# Substitutions in a nanobody against an archaeal HTH hxlR-type protein

The target is an HTH hxlR-type domain-containing protein from a Thermoprotei archaeon.

Target sequence: MKREFWRALRVAEPFTASYIYEILLEISKGPKRFVDLKEACPNEKTRSKRLKELLRKQLIKAVVLEDPFNRPRIFYVLTEKGDRVLSALRKLREVCVEKG

Starting nanobody, numbered sequentially along the chain: QVQLVESGGGSVQAGGSLRLSCAASGSVSSIAYMGWFRQAPGKEREGVAALYVGDGETYYADSVKGRFTVSLDNAKNTVYLQMNSLKPEDTALYYCAARTIYLDYSGDVIPEYYWGQGTQVTVSA

This is the structural model for those sequences.
Amino acid sequence: MKREFWRALRVAEPFTASYIYEILLEISKGPKRFVDLKEACPNEKTRSKRLKELLRKQLIKAVVLEDPFNRPRIFYVLTEKGDRVLSALRKLREVCVEKG
Amino acid sequence: QVQLVESGGGSVQAGGSLRLSCAASGSVSSIAYMGWFRQAPGKEREGVAALYVGDGETYYADSVKGRFTVSLDNAKNTVYLQMNSLKPEDTALYYCAARTIYLDYSGDVIPEYYWGQGTQVTVSA
């Protein structure tokens, strides 16, 4: 029983890894460039790693848009799956903050 | 919906300076880029200067680099264009522009463009 509970928590670990919630929350506010996520995840190496994980899990997707001088820029956007995962993480966080 | 209101245009002798202002209102949180375009009589509208709101990265046309400076006051949602060392070739109608970027219901990323009515800059020899 306790081992099943802890295994369930570990299955959720990819979605509860450090900075995942903060990154998803920022992207949910609209399309974001890598630089826009600095406050959510300040370390660029970690930020890059988390974005790759989110892309691989299809929680976000990358879209190319031209800047005002026609140079390509990558924006990250939330997928439907990403939105559902964010909603679940938000509910989990609210329960954990609300004691008892 | 974004509304843009420009000010600061006018006439100046070559070598002079002007500062344009553009205040944004409405759904300003969705603005990704703000900037300035210009159009001289008989010519196509061209980009002059712009900035990315997220980090303040700036973009300049080659013809204005070193002379013009674009900046943003986030608290006032106002973009400025400081124009120094003006030349007769800078004479044009200057437009403030904003580009919003959002995700639609189909999952497509949609840019939208908003324009001010323009402010005239005239540089005499």
């Amino acid at each position: 029983m306790k081992r099943e509970f802890w295994r369930a928590l570990r299955v959720a670990e990819p979605f509860t890894a450090s900075y995942i919630y903060e990154i998803l929350l920022e992207i949910s506010k609209g399309p974001k460039r890598f630089v826009d996520l600095k406050e959510a995840c300040p370390n660029e190496k970690t930020r890059s790693k988390r974005l790759k994980e989110l892309l691989r899990k299809q929680l976000i997707k990358a879209v190319v848009l031209e800047d005002p001088f026609n140079r390509p820029r990558i924006f990250y956007v939330l997928t439907e799956k990403g939105d559902r995962v964010l909603s679940a993480l938000r509910k989990l966080r609210e329960v954990c903050v609300e004691k008892g | 919906q974004v509304q843009l209101v420009e000010s600061g245009g006018g006439s100046v002798q070559a070598g002079g300076s002007l500062r344009l202002s553009c205040a944004a209102s409405g759904s300003v949180s969705s603005i990704a880029y703000m900037g300035w375009f210009r159009q001289a009589p008989g010519k196509e509208r061209e980009g002059v200067a712009a900035l990315y709101v997220g980090d303040g990265e700036t973009y300049y046309a080659d013809s204005v680099k070193g002379r013009f400076t674009v900046s943003l006051d986030n608290a006032k949602n106002t973009v400025y264009l400081q124009m120094n060392s003006l030349k007769p070739e800078d004479t044009a109608l200057y437009y403030c522009a904003a580009r919003t970027i959002y995700l639609d219901y189909s999952g497509d990323v949609i840019p939208e463009y908003y324009w001010g009515q323009g402010t005239q800059v005239t540089v005499s020899a």

All structures and outcomes here are computed rather than measured, with each substitution judged by how a structure prediction model scores the interface.

## Round 1: S106G and G107T

Both positions lie in the binder's CDR3. S106 has no steady contact, while the backbone of G107 hydrogen-bonds to target K61. With both substitutions, predicted affinity increases, and the variant becomes the current lead.

Neither new residue holds a steady contact in this model, but binder P111 now meets target L65. Moving the flexible glycine may let the loop settle differently, though neither substitution can be credited alone.

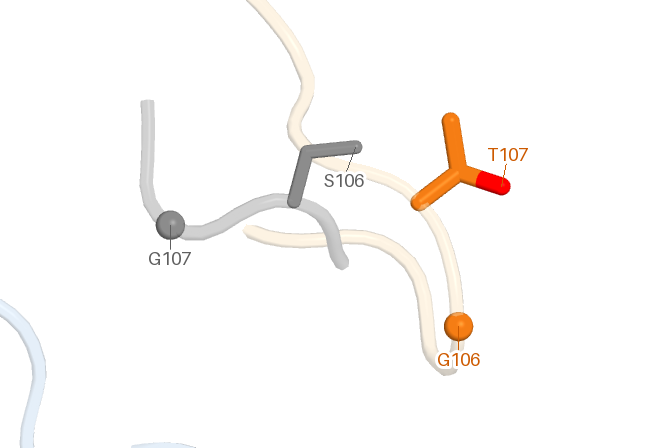
S106G and G107T, with the old binder overlaid on the new pose, old side chains gray and new ones orange; target residues, blue in these close-ups, are too distant to appear. Dashes in these pictures mark polar contacts in a single prediction; the text counts only contacts that most of the models share.

## Round 2: D104R

This substitution reverses the charge of a CDR3 residue with no lasting target contact. Predicted affinity is essentially unchanged, and the current lead stays. The arginine finds no partner either, which probably explains the indifference.

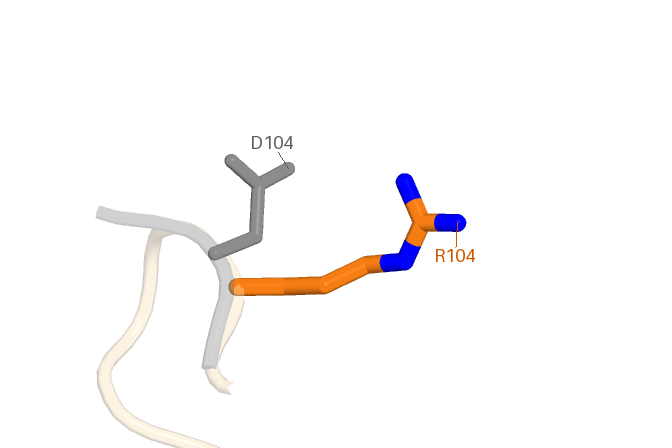
D104R, with no target residue near enough to be drawn.

## Round 3: Y52F and I101K

In CDR2, Y52 lies against target R33, D36 and F75 and hydrogen-bonds to D36. In CDR3, I101 rests on target P31, V63, L65, F75 and V77. Predicted affinity decreases sharply, and the pair is discarded.

The model cannot place the variant with confidence. Phenylalanine lacks the hydrogen-bonding hydroxyl, and lysine brings a charge to a hydrophobic patch, so either could be responsible.

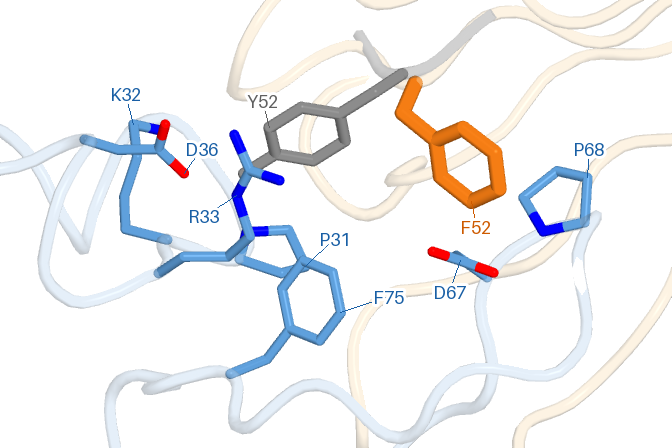
Y52F, overlaid on the earlier design's pose, near target R33, D36 and F75.

## Round 4: Y52V

Valine now replaces the same tyrosine, removing the side chain that spans target R33, D36 and F75. The variant is inferior by the score and is dropped. V52 retains only the R33 contact, apparently lacking both the reach to meet F75 and a polar group for D36.

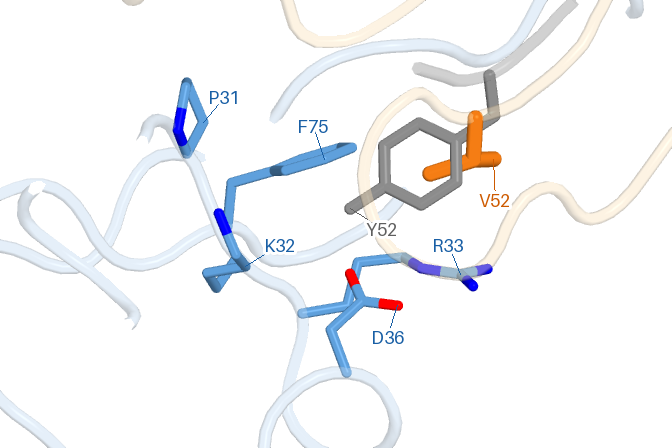
Y52V beside target R33, D36 and F75.

## Round 5: Y52R and Y105R

Arginines replace binder Y52, with its hydrogen bond to target D36, and CDR3's Y105, which touches target E80. Predicted affinity decreases greatly, so neither is kept.

No reliable pose emerges. Although each tyrosine has an acidic neighbour, R52 would also sit near the target's positive R33. That repulsion or the loss of either ring could contribute.

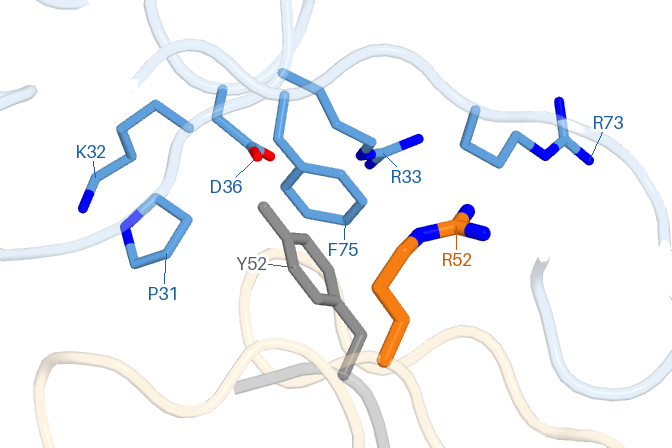
Y52R among target R33, D36, R73 and F75.

## Round 6: V109A

CDR3's V109 touched target V63, L65 and V77 in the starting design but has no steady contact in the current lead. The alanine variant is superior by the score and takes over as the lead. A109 sits against target V63, suggesting that a smaller side chain lets the loop approach this strand more closely.

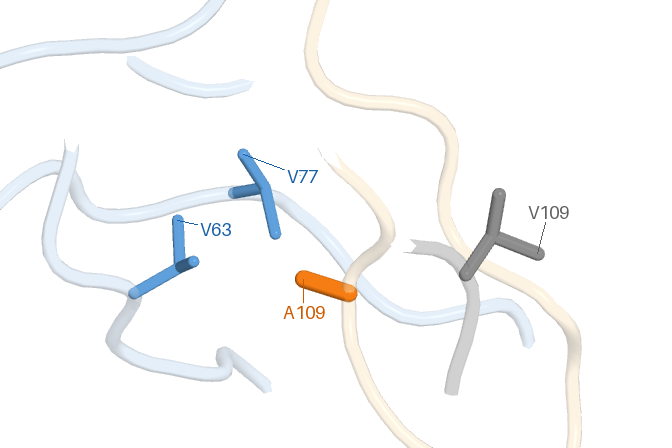
V109A near target V63 and V77, with the old binder overlaid on the new pose.

## Round 7: A32F

A32, in CDR1, tucks against target P31 and F75. With phenylalanine there, predicted affinity decreases steeply, and alanine is retained. The model finds no convincing arrangement for the complex, most likely because a space that suits a methyl group cannot hold a ring.

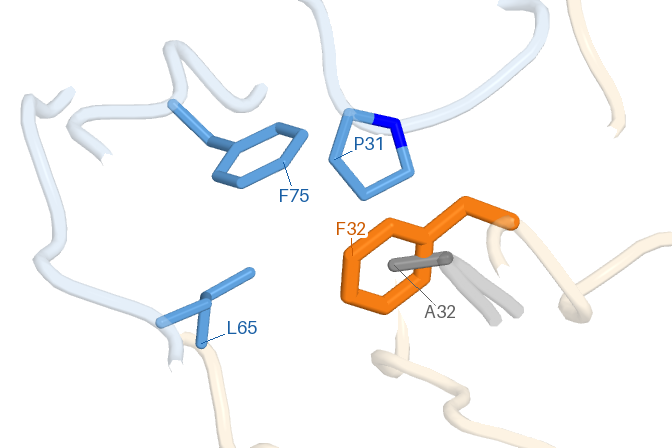
A32F beside target P31, L65 and F75.

## Round 8: I101M

Methionine replaces the binder's isoleucine on the patch formed by target P31, V63, L65, F75 and V77. The variant is far inferior by the score and is set aside.

M101 touches the same residues, and binder D108 gains a salt bridge to target K61. However, binder A32 and Y52 lose their links to target P31, and binder L103 leaves K61. These shifts do not clearly explain so large a loss, but flexible methionine may fit less snugly than branched isoleucine.

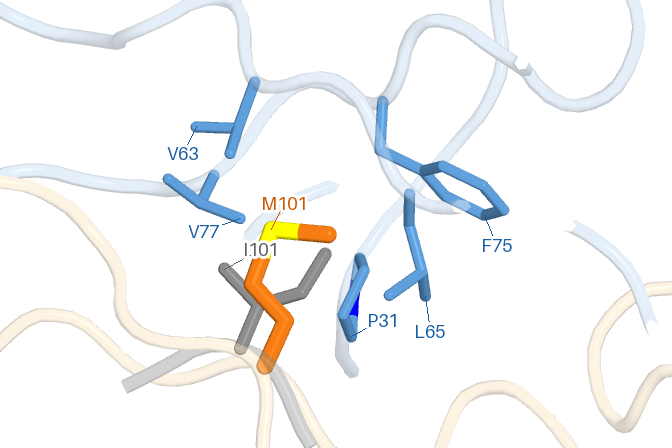
I101M against target P31, V63, L65, F75 and V77.

## Round 9: L103Y

CDR3's L103 lies against target K61 and T79. Predicted affinity decreases with tyrosine, so leucine stays. Y103 has the same partners, and the contacts leave the decline unexplained; the larger, rigid ring may simply fit less well.

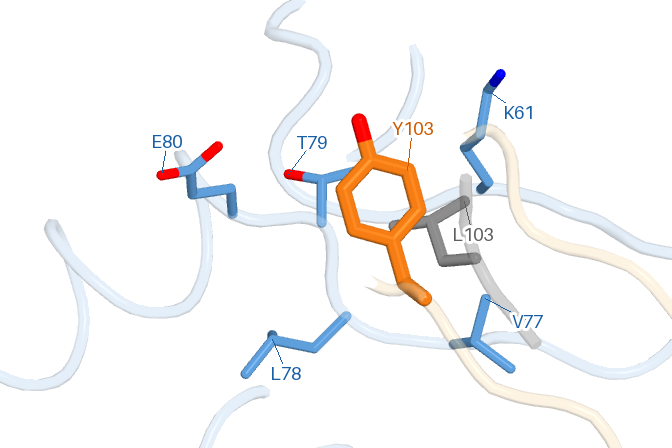
L103Y near target K61, V77, T79 and E80.

## Round 10: D55E

In CDR2, D55 forms a salt bridge with target R33 while lying close to the like-charged target D36. The glutamate variant is inferior by the score and is not carried forward.

E55 keeps the salt bridge, and binder L103 gains contact with target V77. The longer acid now also presses against D36, plausibly adding to the repulsion.

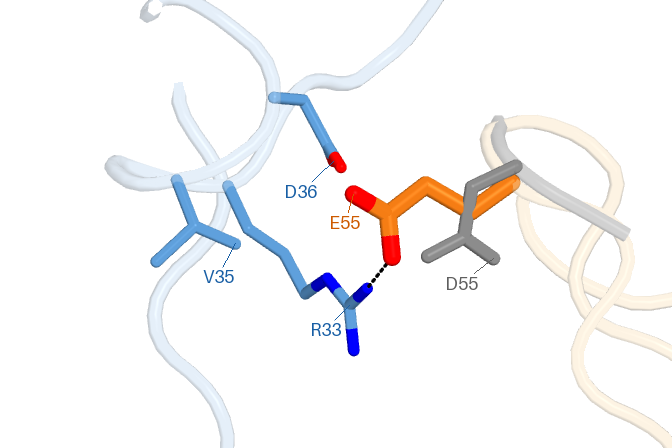
D55E beside target R33, V35 and D36.

## Round 11: S29K and P111K

The binder's S29, in CDR1, grazes target K29, G30 and P31, while P111, in CDR3, rests on target V63 and L65. Predicted affinity increases, and both lysines enter the current lead.

K111 preserves the proline's contacts and adds a hydrogen bond to the backbone of target V64, while binder L103 reaches target V77. Binder K29 still only brushes the surface, now including target S28. The hydrogen bond is an appealing explanation, but this round does not separate the two substitutions.

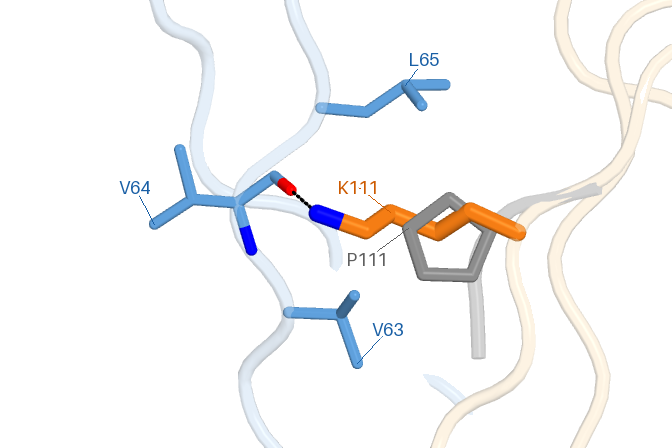
P111K along target V63, V64 and L65.

## Round 12: K29S and I101L

The lightly engaged binder K29 reverts to serine, and I101, on the target's hydrophobic patch, becomes leucine. Predicted affinity decreases, leaving the current lead in place.

L101 loses target L65, and S29 no longer brushes target S28. Binder F37 takes over from Y59 in touching target P68, and binder R99 bonds to the backbone of target E66. Leucine's different branching may cover the patch less well, though the reversion could also matter.

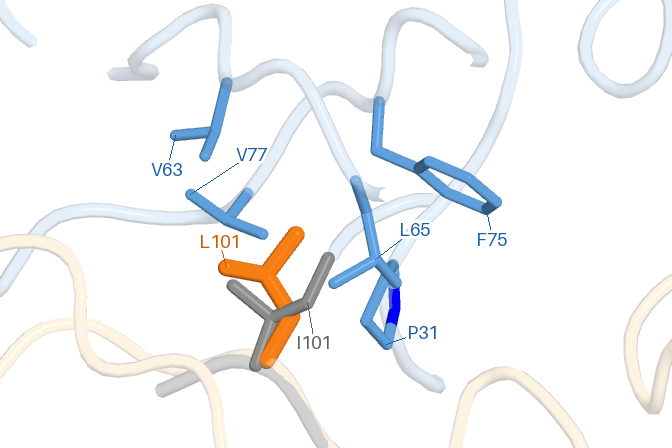
I101L among target P31, V63, L65, F75 and V77.

## Round 13: D55I and Y105S

Binder D55 pairs with target R33 near the acidic D36, while binder Y105 now has no steady partner. With both replaced, predicted affinity holds about level, and the current lead is kept.

I55 gives up the salt bridge but touches target V35 and D36, bonding to D36 through its backbone. S105 makes no lasting contact. Binder Y33 trades target L65 and F75 for a hydrogen bond to the backbone of E66, among other shifts. Gains and losses may roughly cancel.

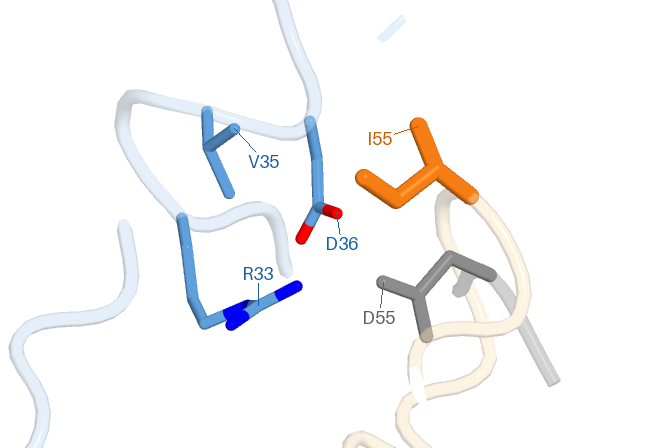
D55I near target R33, V35 and D36.

## Round 14: A109Q

Glutamine replaces the CDR3 alanine that sits against target V63. By the score the variant is inferior, and A109 stays. Q109 still touches V63, but binder A32 loses target P31. Together with round 6, this suggests that position 109 does best with a small side chain.

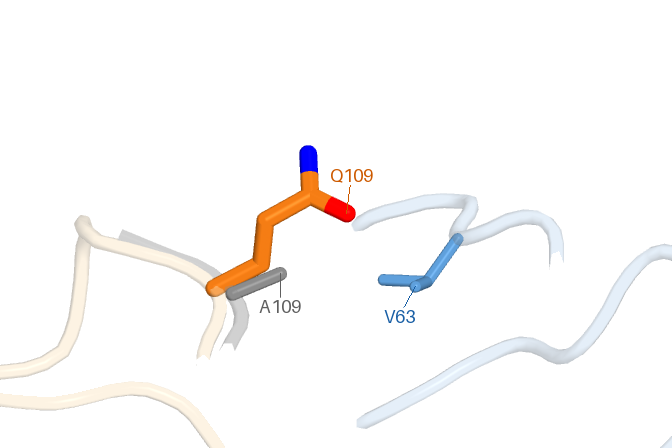
A109Q beside target V63.

## Round 15: K29I and Y33P

Both substitutions fall in CDR1, where binder K29 skims target residues S28 to P31 and Y33 lies across target L65, D67, P68 and F75. Predicted affinity decreases markedly, and the pair is rejected.

The model yields no trustworthy pose. Proline removes a broad aromatic contact and constrains the backbone, making it the likelier cause, although it is not tested alone.

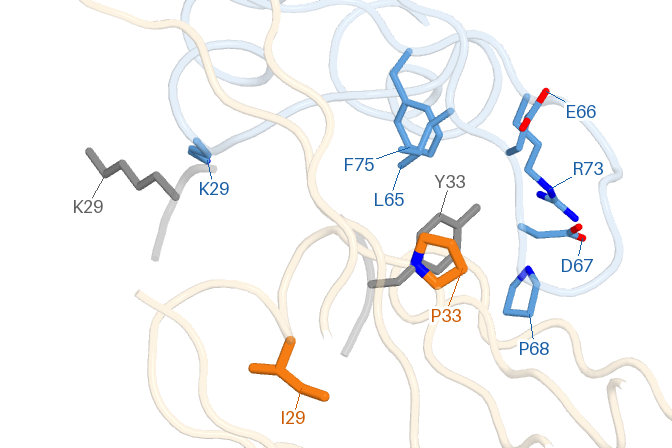
K29I and Y33P with target K29, L65, D67, P68 and F75.

## Round 16: G54V

G54, in CDR2, makes no steady contact with the target. The valine variant is superior by the score and becomes the current lead.

V54 lies against target K32 and D36, probably filling space that glycine leaves empty; even charged residues offer carbon atoms for packing. Binder A32 and Y52 lose their links to target P31, so those contacts appear dispensable.

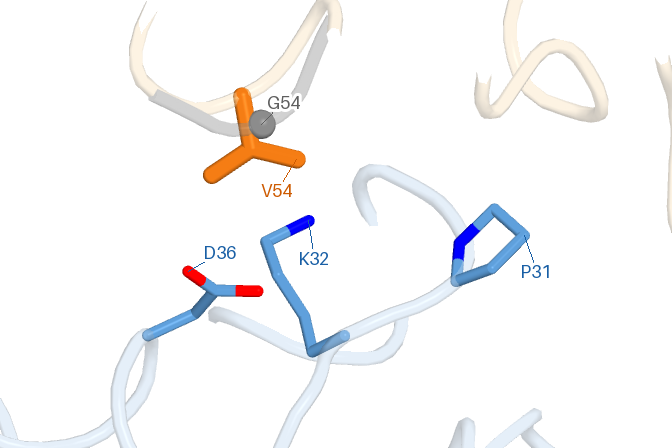
G54V near target P31, K32 and D36.

## Round 17: R99W

In CDR3, R99 leans on target L65. Predicted affinity decreases with tryptophan, and arginine is retained. W99 keeps L65 and adds target P68, but binder Y59 loses target D67. The bulky ring may disturb neighbouring packing by more than it contributes.

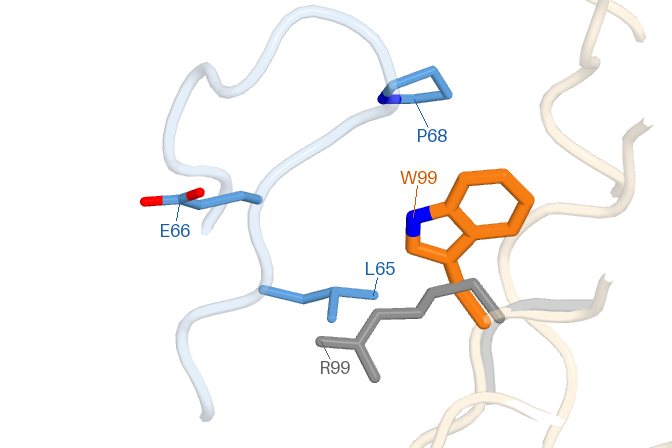
R99W beside target L65, E66 and P68.

## The final design

The best design is the lead from round 16, which carries S29K, G54V, S106G, G107T, V109A and P111K. It is far superior to the start by the score, and its interface is predicted with confidence.

Final sequence: QVQLVESGGGSVQAGGSLRLSCAASGSVKSIAYMGWFRQAPGKEREGVAALYVVDGETYYADSVKGRFTVSLDNAKNTVYLQMNSLKPEDTALYYCAARTIYLDYGTDAIKEYYWGQGTQVTVSA

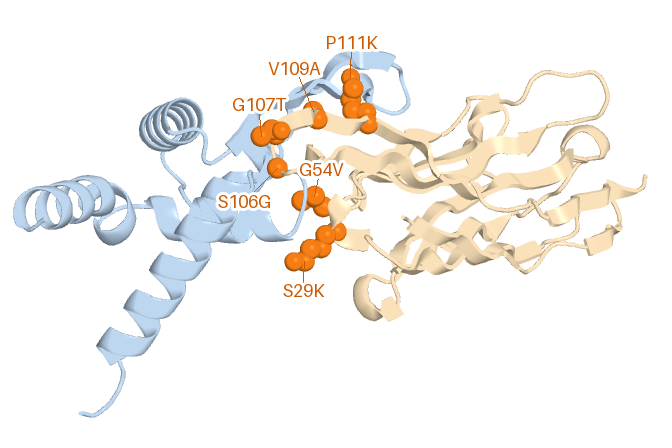
The final complex, with the target pale blue, the binder pale orange and the side chains that differ from the start as orange spheres.

## What this target wants from a binder

The predictions favor close-fitting coverage of the hydrophobic patch formed by target P31, V63, L65, F75 and V77. Binder I101 sits at its centre, and every variant that replaces it fares worse, even with methionine alone. Around it, the models prefer alanine at binder positions 32 and 109, leucine at 103 and arginine at 99. Binder K111 extends the interface to the backbone of target V64, and the backbone of T107 bonds to target K61 in the final model, though both arrived in paired substitutions.

At target K32, R33 and D36, the predictions favor a mix of packing and polar contacts. Binder Y52 supplies a ring and a hydrogen bond, V54 adds compact nonpolar bulk, and D55 and E57 form salt bridges with R33, although the one from D55 appears replaceable. Binder Y33, A50 and Y59 cover the target's D67 to F69 loop; of these, only Y33 is varied, and never alone.

The changes to avoid, on these predictions, are larger side chains at binder positions 32, 99, 103 and 109, replacement of Y52 or I101, and a longer acid beside target D36. Proline at 33 is also suspect. A new contact counts for little if it costs the fit around it.